# Designing an antibody Fv against a Clostridia HTH LytTR-type domain-containing protein

Target sequence: MCKEKVSDIIYFERTGRKIVMYSRSSEAIAIYGSLAEIYNLLYDEGFEYINKSVVVNFYQVTNIKNNCVKFADGNYIEISRSRRTFIMDKFFDVVK

Starting Fv, numbered sequentially along each chain: VH: QVQLQQSGPELVKPGVSVKISCKASGYTFTGYYTYWVKQRPGQGLEWIGWIRPYNGYTKYNEKFKGKATLTADTSSSTASMQLSSLTSEDSAVYFCARRLLSSLHYWGQGTSVTVSS VL: DIVLTQSPASLAVSLGQRATISCRASESLIILFFSLLNWYQQKPGQPPKLLIYRASNLASGIPARFSGSGSRTDFTLTINPVEADDVATYYCQQTFSEYYTFGSGTKLEIK

The two are predicted to dock like this:
């Protein structure tokens, strides 16, 4: 039985009309739904918007540099300016 | 350990306001929404709304708009609900709760409000 | 608002037997892989206590004789075997909508 674990999810990204889920344990999956619904589902499990189009699992973020969240594979995503302070606070809370 | 400690019971006259507090401990208060639930005998459980303490944003069940006002004080890790213009229909037990895994995982002990005639 | 129709309103079950409580949602509760239907137990004078989250996941510290099943709109809480400590009222709840709603409750008694 193939099961997706929440802890393996890296981020969700809106791409056109679809949401793409990126996971460290499987290939990316296109899903139906709104990003807001996904955020409402997962916000209390370390997930947060970093911009209008991306919700990130902060337990998968390795560092924040140059206004970007970075992941273990070297990928990075830009943080929107209005969220910068909140995202820094969120990351430091998670790494404790 | 996560704890939500609510203020004590209230016996009040109709038409006044009451403020119920919910003090959080054992978690980062600003990192989670605080939810409020009403329970009258015979009606079961009703969701009132939530507050996001980080920014003070709120969401209300339409039924409680104008009745309930949610606030949060991040310096004391305390969420509060004010109930205005009390009537006998507001006599109930009120709970605060914290969500986890898409469920109301942690609950305060409840605050009884009794509106006398 | 999403209406949760819970049945029966009350249930009497002998010790050691199976209790089955139903909850039907007025619309599908699925987001991603999850059915967002929760079950709570409440005893008099106490807050609700989470039993089952996301339709079928047993909450921490809850005995395995509690189980949840169902998907989309039709959900079941099963208590097997029923013990004396299970005398309580049981509520389903959805968190699919931003406007949370609860079922009307099922009171379980031992006959």
């Amino acid at each position: 039985m193939c099961k997706e674990k929440v802890s393996d999810i890296i981020y969700f990204e809106r791409t056109g009309r679809k949401i793409v889920m990126y996971s460290r344990s499987s290939e990316a999956i296109a899903i139906y739904g709104s990003l807001a619904e996904i955020y409402n589902l997962l916000y209390d499990e370390g997930f947060e918007y970093i911009n209008k189009s991306v919700v990130v699992n902060f337990y998968q973020v390795t560092n924040i540099k140059n206004n970007c969240v970075k992941f273990a594979d070297g990928n990075y995503i830009e943080i929107s300016r209005s969220r910068r302070t909140f995202i820094m606070d969120k990351f430091f809370d998670v790494v404790k | 350990q996560v704890q939500l400690q609510q203020s004590g019971p209230e016996l009040v006259k109709p038409g006044v306001s009451v403020k119920i507090s919910c003090k959080a401990s054992g978690y980062t208060f600003t990192g989670y929404y605080t939810y409020w639930v009403k329970q009258r005998p015979g009606q079961g459980l009703e969701w009132i709304g939530w507050i996001r303490p980080y920014n003070g944003y709120t969401k209300y069940n339409e039924k409680f708009k104008g009745k309930a006002t949610l606030t949060a004080d991040t310096s004391s890790s305390t969420a509060s609900m004010q109930l205005s213009s009390l009537t006998s229909e507001d006599s109930a037990v009120y709970f605060c709760a914290r969500r986890l895994l898409s469920s109301l995982h942690y609950w305060g002990q409840g605050t009884s409000v009794t509106v006398s005639s | 608002d999403i209406v949760l129709t819970q049945s029966p309103a009350s249930l009497a079950v002998s010790l050691g037997q199976r209790a089955t409580i139903s909850c039907r949602a007025s619309e599908s509760l699925i987001i991603l892989f999850f059915s967002l239907l929760n079950w709570y137990q409440q005893k008099p004078g106490q807050p609700p206590k989470l039993l089952i989250y996301r339709a079928s996941n047993l909450a921490s510290g809850i005995p395995a004789r509690f189980s949840g099943s169902g998907s989309r709109t039709d959900f079941t809480l099963t208590i097997n075997p029923v013990e004396a400590d299970d005398v309580a009222t049981y509520y389903c709840q959805q968190t699919f909508s931003e406007y949370y709603t609860f079922g009307s409750g099922t009171k379980l008694e031992i006959k």

All structures and binding effects here are computed, not measured.

## The VH and VL loops

Trial 1 mutates VH threonine 28 to aspartate, VH tyrosine 33 to arginine, VL phenylalanine 33 to tyrosine and VL leucine 36 to isoleucine. On the target, the originals touch Asp93, Tyr43, Glu4 and Met21, and Leu41, respectively. This variant's predicted hold is far weaker than that of the starting design, our first baseline. No reliable pose emerges, though placing an aspartate beside target Asp93 could cause repulsion.

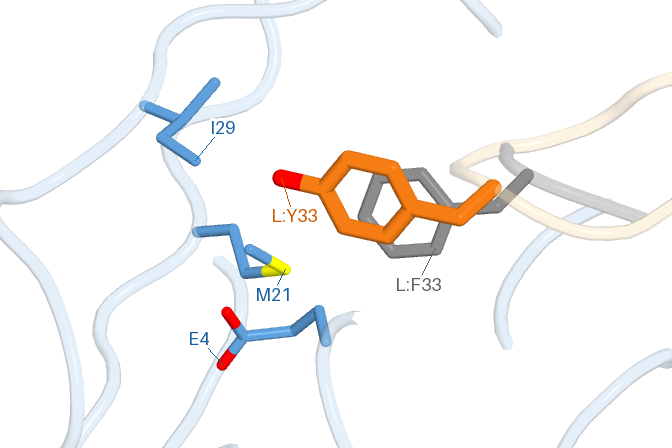
VL phenylalanine 33 to tyrosine near target Glu4 and Met21, with the old side chain gray, the new one orange and the target blue. Throughout, dashed lines are the polar contacts of just the one model drawn; a bond that most other predictions lack is treated as absent in the text.

Trial 2 changes VH arginine 52 to phenylalanine, VH arginine 99 to methionine, VL isoleucine 31 to asparagine and VL arginine 54 to isoleucine. The arginines form salt bridges with target Glu48, Asp44 and Glu45, respectively, while VL Ile31 rests against target Glu37. With these mutations, predicted binding declines sharply. The model cannot place the binder with confidence, plausibly because so much positive charge is withdrawn from an acidic surface.

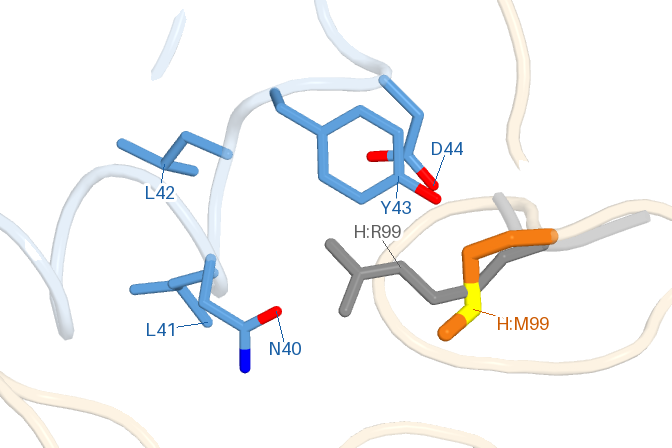
VH arginine 99 to methionine, overlaid on the earlier pose beside target Asn40, Tyr43 and Asp44.

Trial 3 takes VH arginine 99 to lysine, VH leucine 101 to arginine and VL isoleucine 31 to lysine. In CDR-H3, VH Arg99 pairs with target Asp44, lies against Tyr43 and hydrogen bonds to the backbone of Asn40 and Leu41. VH Leu101 touches target Asp44 and Glu45, and VL Ile31 touches Glu37. The variant roughly matches the baseline in predicted binding and is not kept. VH Lys99 preserves most of the arginine's contacts and VH Arg101 bridges to target Glu45, but lost bonds to Tyr43, Asp44 and Glu48 may cancel any gain.

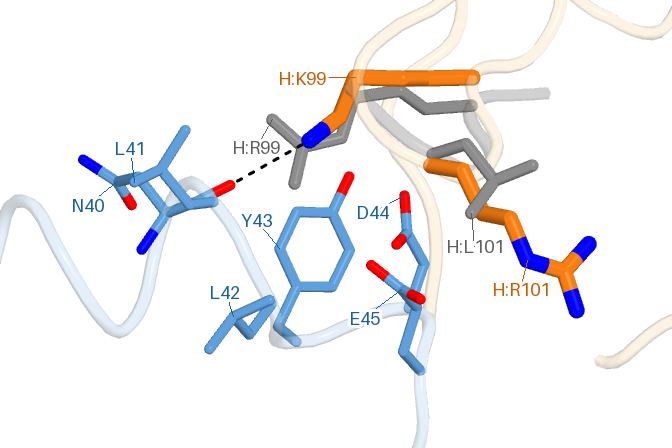
VH arginine 99 to lysine and leucine 101 to arginine, with target Asn40 through Glu45.

Trial 4 combines VH tyrosine 33 to phenylalanine, tyrosine 54 to histidine and arginine 99 to lysine. The first and last sit against target Tyr43, while VH Tyr54 contacts target Phe86 and Asp89. In silico, affinity falls far below the baseline. With no trustworthy pose, there are no contacts to explain why.

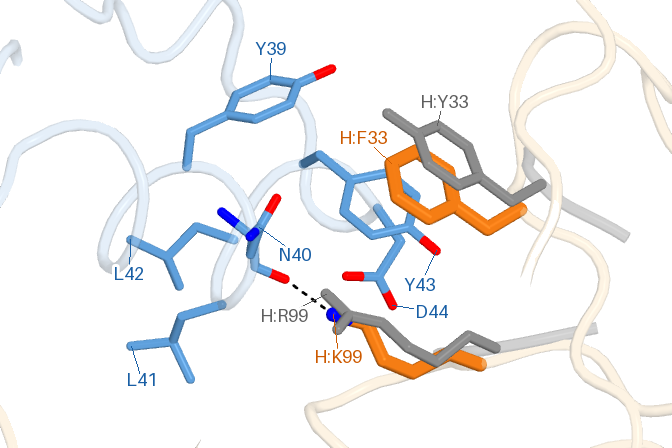
VH arginine 99 to lysine and tyrosine 33 to phenylalanine, near target Tyr39, Tyr43 and Asp44.

## CDR-H1 and its neighbours

Trial 5 mutates VH threonine 30 to arginine, glycine 31 to phenylalanine and arginine 99 to lysine. Neither CDR-H1 residue has a steady contact, while VH Arg99 pairs with target Asp44. The variant's predicted hold is stronger, and all three mutations enter the baseline. VH Arg30 forms a salt bridge with target Asp89, and VH Phe31 lies along a target helix, touching Phe86, Asp89, Lys90 and Asp93. Since VH Lys99 mostly preserves existing contacts, this added surface is the likely source of the gain.

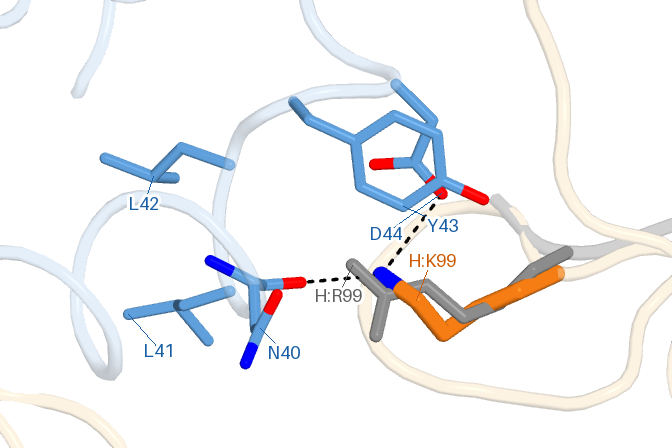
VH arginine 99 to lysine, with target Asn40, Leu41, Tyr43 and Asp44.

Trial 6 changes VH tyrosine 33 to phenylalanine, VH tyrosine 54 to histidine, VL isoleucine 31 to lysine and VL tyrosine 100 to leucine. The VH tyrosines contact target Tyr43 and Phe86, respectively. VL Ile31 only grazes target Glu37 and Leu41, and VL Tyr100 has no stable partner. When these are introduced, predicted binding improves, and all four carry forward. VH Phe33 now also reaches target Tyr39 and Asn40, perhaps fitting better without the hydroxyl, while VH His54 stays on Phe86. Both appeared in trial 4, so their effect seems to depend on the surrounding sequence.

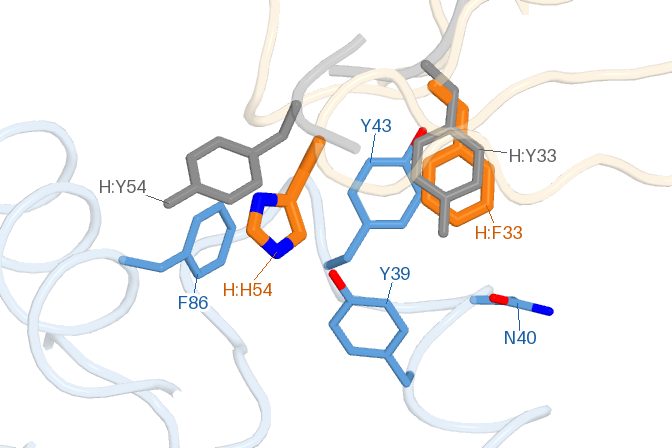
VH tyrosine 33 to phenylalanine and tyrosine 54 to histidine, with target Tyr39, Asn40, Tyr43 and Phe86.

Trial 7 makes VH phenylalanine 33 to tryptophan, VH lysine 99 to arginine, VH histidine 105 to lysine and VL lysine 31 to leucine. VH Phe33 and Lys99 both contact target Asn40 and Tyr43, VH His105 has no steady contact, and VL Lys31 brushes target Glu37. The variant is predicted to underperform the baseline. VH Trp33 and Arg99 keep the same partners, and VL Leu31 settles against target Glu37 and Leu41, so the contacts leave the decline unexplained.

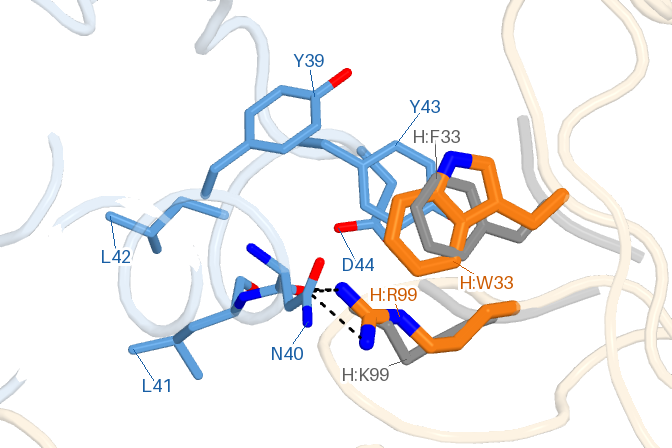
VH lysine 99 to arginine and phenylalanine 33 to tryptophan, around target Tyr39, Asn40, Tyr43 and Asp44.

Trial 8 swaps VH phenylalanine 31 to leucine and VH leucine 100 to phenylalanine. VH Phe31 covers the target helix from Phe86 to Asp93, and the backbone of VH Leu100 bonds to target Asp44. Computed affinity declines relative to the baseline. VH Phe100 adds packing on target Asp44 and Glu45, but VH Leu31 loses Lys90. Leucine may cover the helix less well than a flat ring.

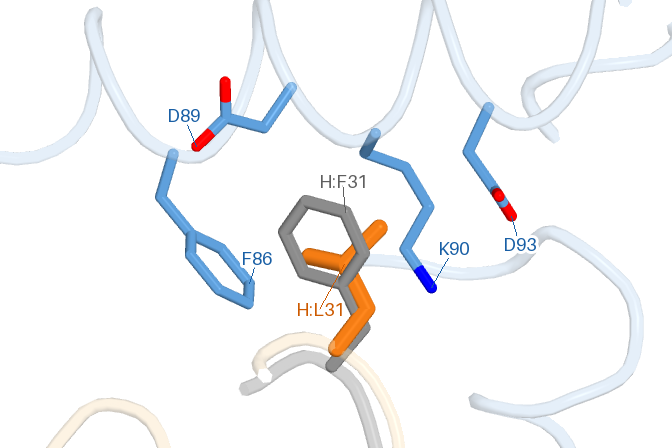
VH phenylalanine 31 to leucine, against target Phe86, Asp89, Lys90 and Asp93.

## CDR-H2, CDR-H3 and the light chain

Trial 9 mutates VH histidine 54 to tryptophan, VH lysine 99 to serine and VL glutamate 98 to lysine. VH His54 leans on target Phe86, VH Lys99 pairs with target Asp44, and VL Glu98 skims target Glu37 and Asn40. In this variant, the modelled hold is weaker. VH Trp54 adds a contact with target Tyr39, and VH Ser99 hydrogen bonds to Tyr43 and Asp44. A short, neutral serine probably cannot make up for the lost salt bridge and backbone bonds.

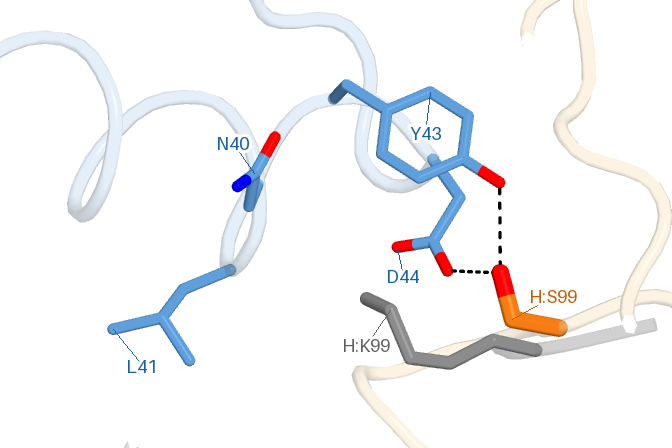
VH lysine 99 to serine, beside target Asn40, Leu41, Tyr43 and Asp44.

Trial 10 changes VH arginine 52 to glutamine and VL phenylalanine 34 to leucine. The arginine hydrogen bonds to target Tyr39 and pairs with Glu48, while the phenylalanine touches target Val6. Predicted binding improves with this pair, which joins the baseline. VL Leu34 stays on target Val6, but VH Gln52 merely brushes Tyr39 and Asn40. The contacts do not account for the gain, though they suggest the Glu48 salt bridge is dispensable.

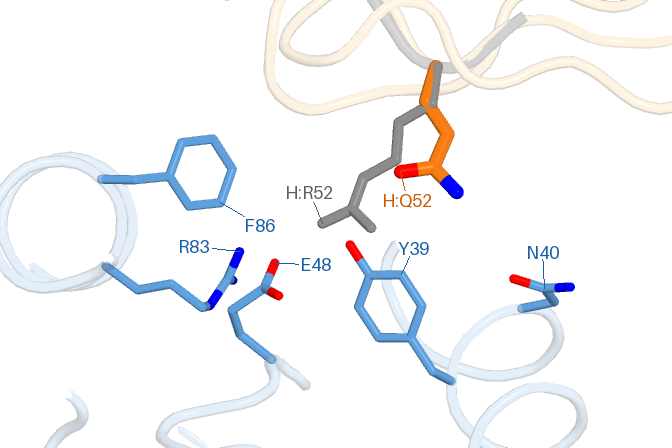
VH arginine 52 to glutamine, near target Tyr39, Asn40 and Glu48.

Trial 11 brings in VH lysine 99 to aspartate, VH leucine 101 to arginine, VL glutamate 98 to threonine and VL tyrosine 99 to proline. The VH residues contact target Asp44, with VH Leu101 also on Glu45. VL Glu98 sits near the like charge of target Glu37, and VL Tyr99 has no stable contact. This binder underperforms the baseline in the prediction. VL Thr98 removes one acidic pairing, but VH Asp99 creates another at target Asp44, likely turning attraction into repulsion. VH Arg101 gains no salt bridge here.

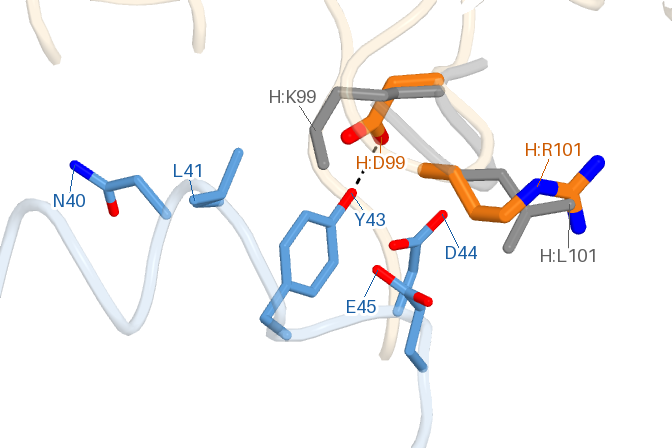
VH lysine 99 to aspartate and leucine 101 to arginine, with target Tyr43, Asp44 and Glu45.

## The target's Phe86 helix and Asp44 loop

Trial 12 mutates VH threonine 28 to arginine, phenylalanine 31 to tryptophan and histidine 54 to tyrosine. VH Thr28 hydrogen bonds to target Asp93, VH Phe31 spans the helix, and VH His54 touches target Phe86. In silico, affinity drops below the baseline. VH Arg28 and Trp31 both bond to target Asp93, and VH Arg30 switches to it from Asp89. Converging on one aspartate may cost more than it returns, since VH Trp31 also misses target Asp89.

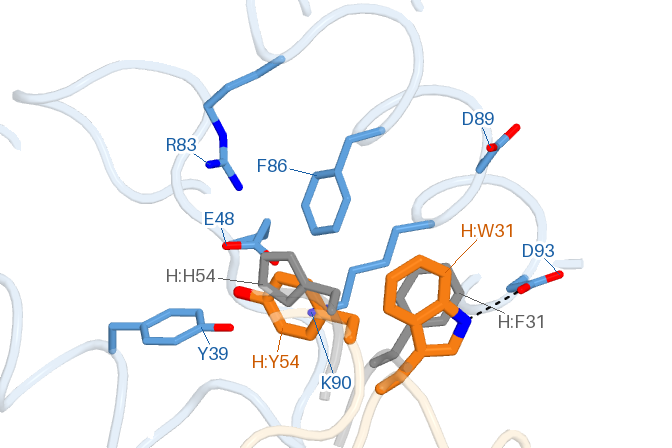
VH phenylalanine 31 to tryptophan and histidine 54 to tyrosine, with target Phe86, Asp89, Lys90 and Asp93.

Trial 13 changes VH arginine 30 to lysine, lysine 99 to tyrosine and leucine 100 to isoleucine. The first pairs with target Asp89, and the other two engage target Asp44. The variant's predicted grip is weaker. VH Lys30 keeps its salt bridge, and VH Tyr99 contacts target Asn40 and Tyr43. However, Asp44 loses both its charged partner and the backbone bond from VH position 100, a plausible cause.

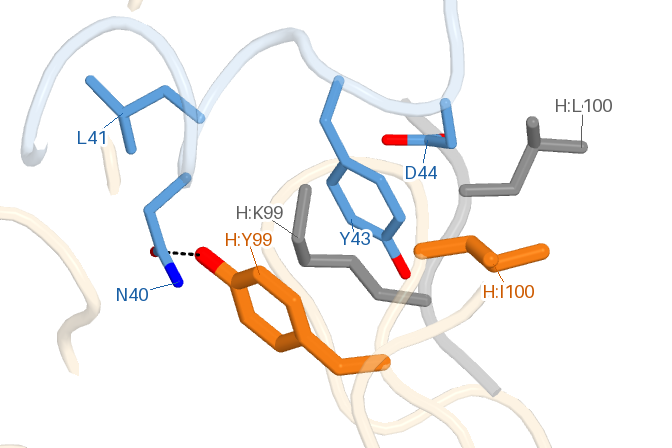
VH lysine 99 to tyrosine and leucine 100 to isoleucine, near target Asn40, Tyr43 and Asp44.

Trial 14 pairs VH phenylalanine 31 to tyrosine with VH lysine 99 to arginine, at residues facing the target's Phe86 helix and Asp44, respectively. Once these are introduced, modelled binding declines steeply. VH Tyr31 hydrogen bonds to target Asp93 but leaves Asp89, and VH Thr28 loses its own bond to Asp93. VH Arg99 keeps its salt bridge. The added hydroxyl may unsettle CDR-H1, but the contacts hardly explain so large a drop.

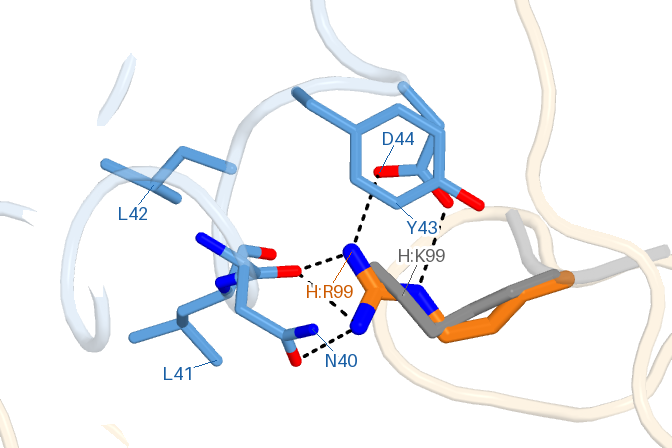
VH lysine 99 to arginine, with target Asn40, Leu41, Tyr43 and Asp44.

## CDR-L1 and the heavy-chain loops

Trial 15 makes VH phenylalanine 31 to leucine, VH phenylalanine 33 to tryptophan and VL phenylalanine 33 to valine. The VH rings lie on the target's Phe86 helix and around Tyr43, while VL Phe33 covers target Glu4, Lys5, Val6, Ile9 and Met21. The variant is predicted to fall far short of the baseline. Both VH replacements keep their partners, but VL Val33 has no steady contact. Leaving that largely hydrophobic patch uncovered probably contributes, although both VH mutations also appeared in earlier setbacks.

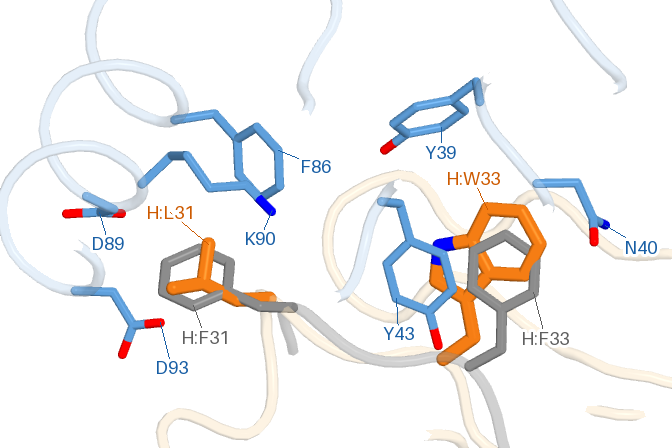
VH phenylalanine 31 to leucine and phenylalanine 33 to tryptophan, with target Tyr39, Tyr43, Phe86 and Asp93.

Trial 16 mutates VH arginine 30 to glycine and VH serine 102 to valine. The arginine pairs with target Asp89, while the serine lightly touches target Leu41, Asp44 and Glu45. Computed affinity declines sharply from the baseline. VH Val102 gains contacts with target Leu41 and Asp44, but VH Gly30 cannot pair with Asp89, and VL Arg54 loses target Glu45. The missing salt bridges likely outweigh the new packing.

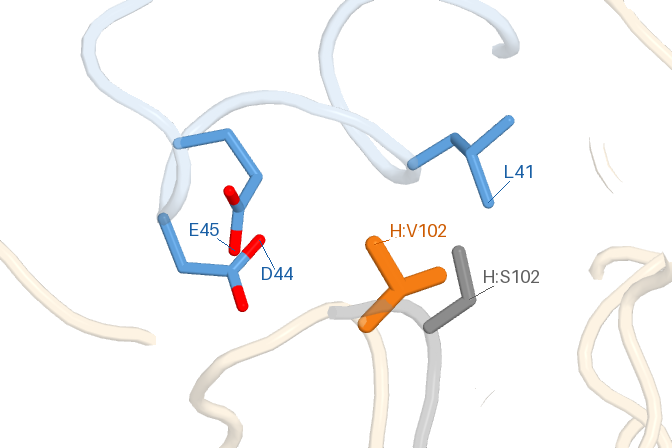
VH serine 102 to valine, beside target Leu41, Asp44 and Glu45.

## What this target wants

The best design comes from trial 10 and includes the mutations of trials 5 and 6. It is predicted to bind far better than the start.

Final Fv: VH: QVQLQQSGPELVKPGVSVKISCKASGYTFRFYFTYWVKQRPGQGLEWIGWIQPHNGYTKYNEKFKGKATLTADTSSSTASMQLSSLTSEDSAVYFCARKLLSSLHYWGQGTSVTVSS VL: DIVLTQSPASLAVSLGQRATISCRASESLIKLFLSLLNWYQQKPGQPPKLLIYRASNLASGIPARFSGSGSRTDFTLTINPVEADDVATYYCQQTFSEYLTFGSGTKLEIK

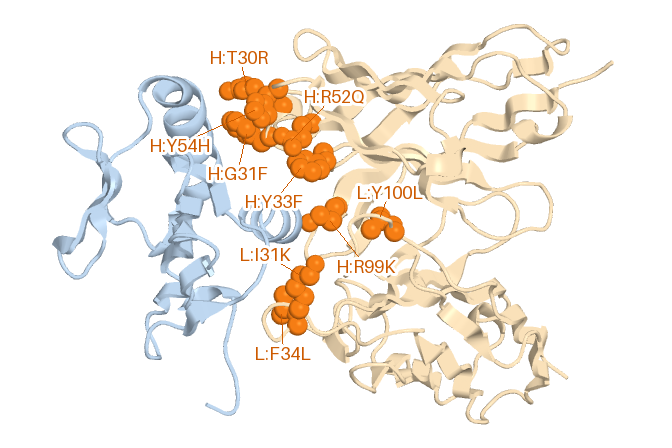
The final complex, with the target pale blue, the binder pale orange and side chains that differ from the start as orange spheres.

Because mutations came in groups, preferences at single positions are inferences. The predictions favor positive charges facing the target's acidic residues: VH Arg30 at Asp89, VH Lys99 at Asp44, VL Lys31 at Glu37 and VL Arg54 at Glu45. VH Thr28 supplies a hydrogen bond to target Asp93, and the backbone of VH Leu100 and Leu101 holds target Asp44.

They also favor phenylalanine at VH 31 on the target's Phe86 helix, at VH 33 against Tyr39 and Tyr43, and at VL 33 over Val6, Ile9 and Met21. VL Leu32, Leu34 and Leu36 add hydrophobic cover around target Phe12, Val6 and Leu41, while VH 52 can be neutral.

The predictions argue against acidic side chains facing target Asp44 or Asp93, removing the positive charge at VH 30 or 99, and replacing those three phenylalanines, even when the substitute adds a hydrogen bond.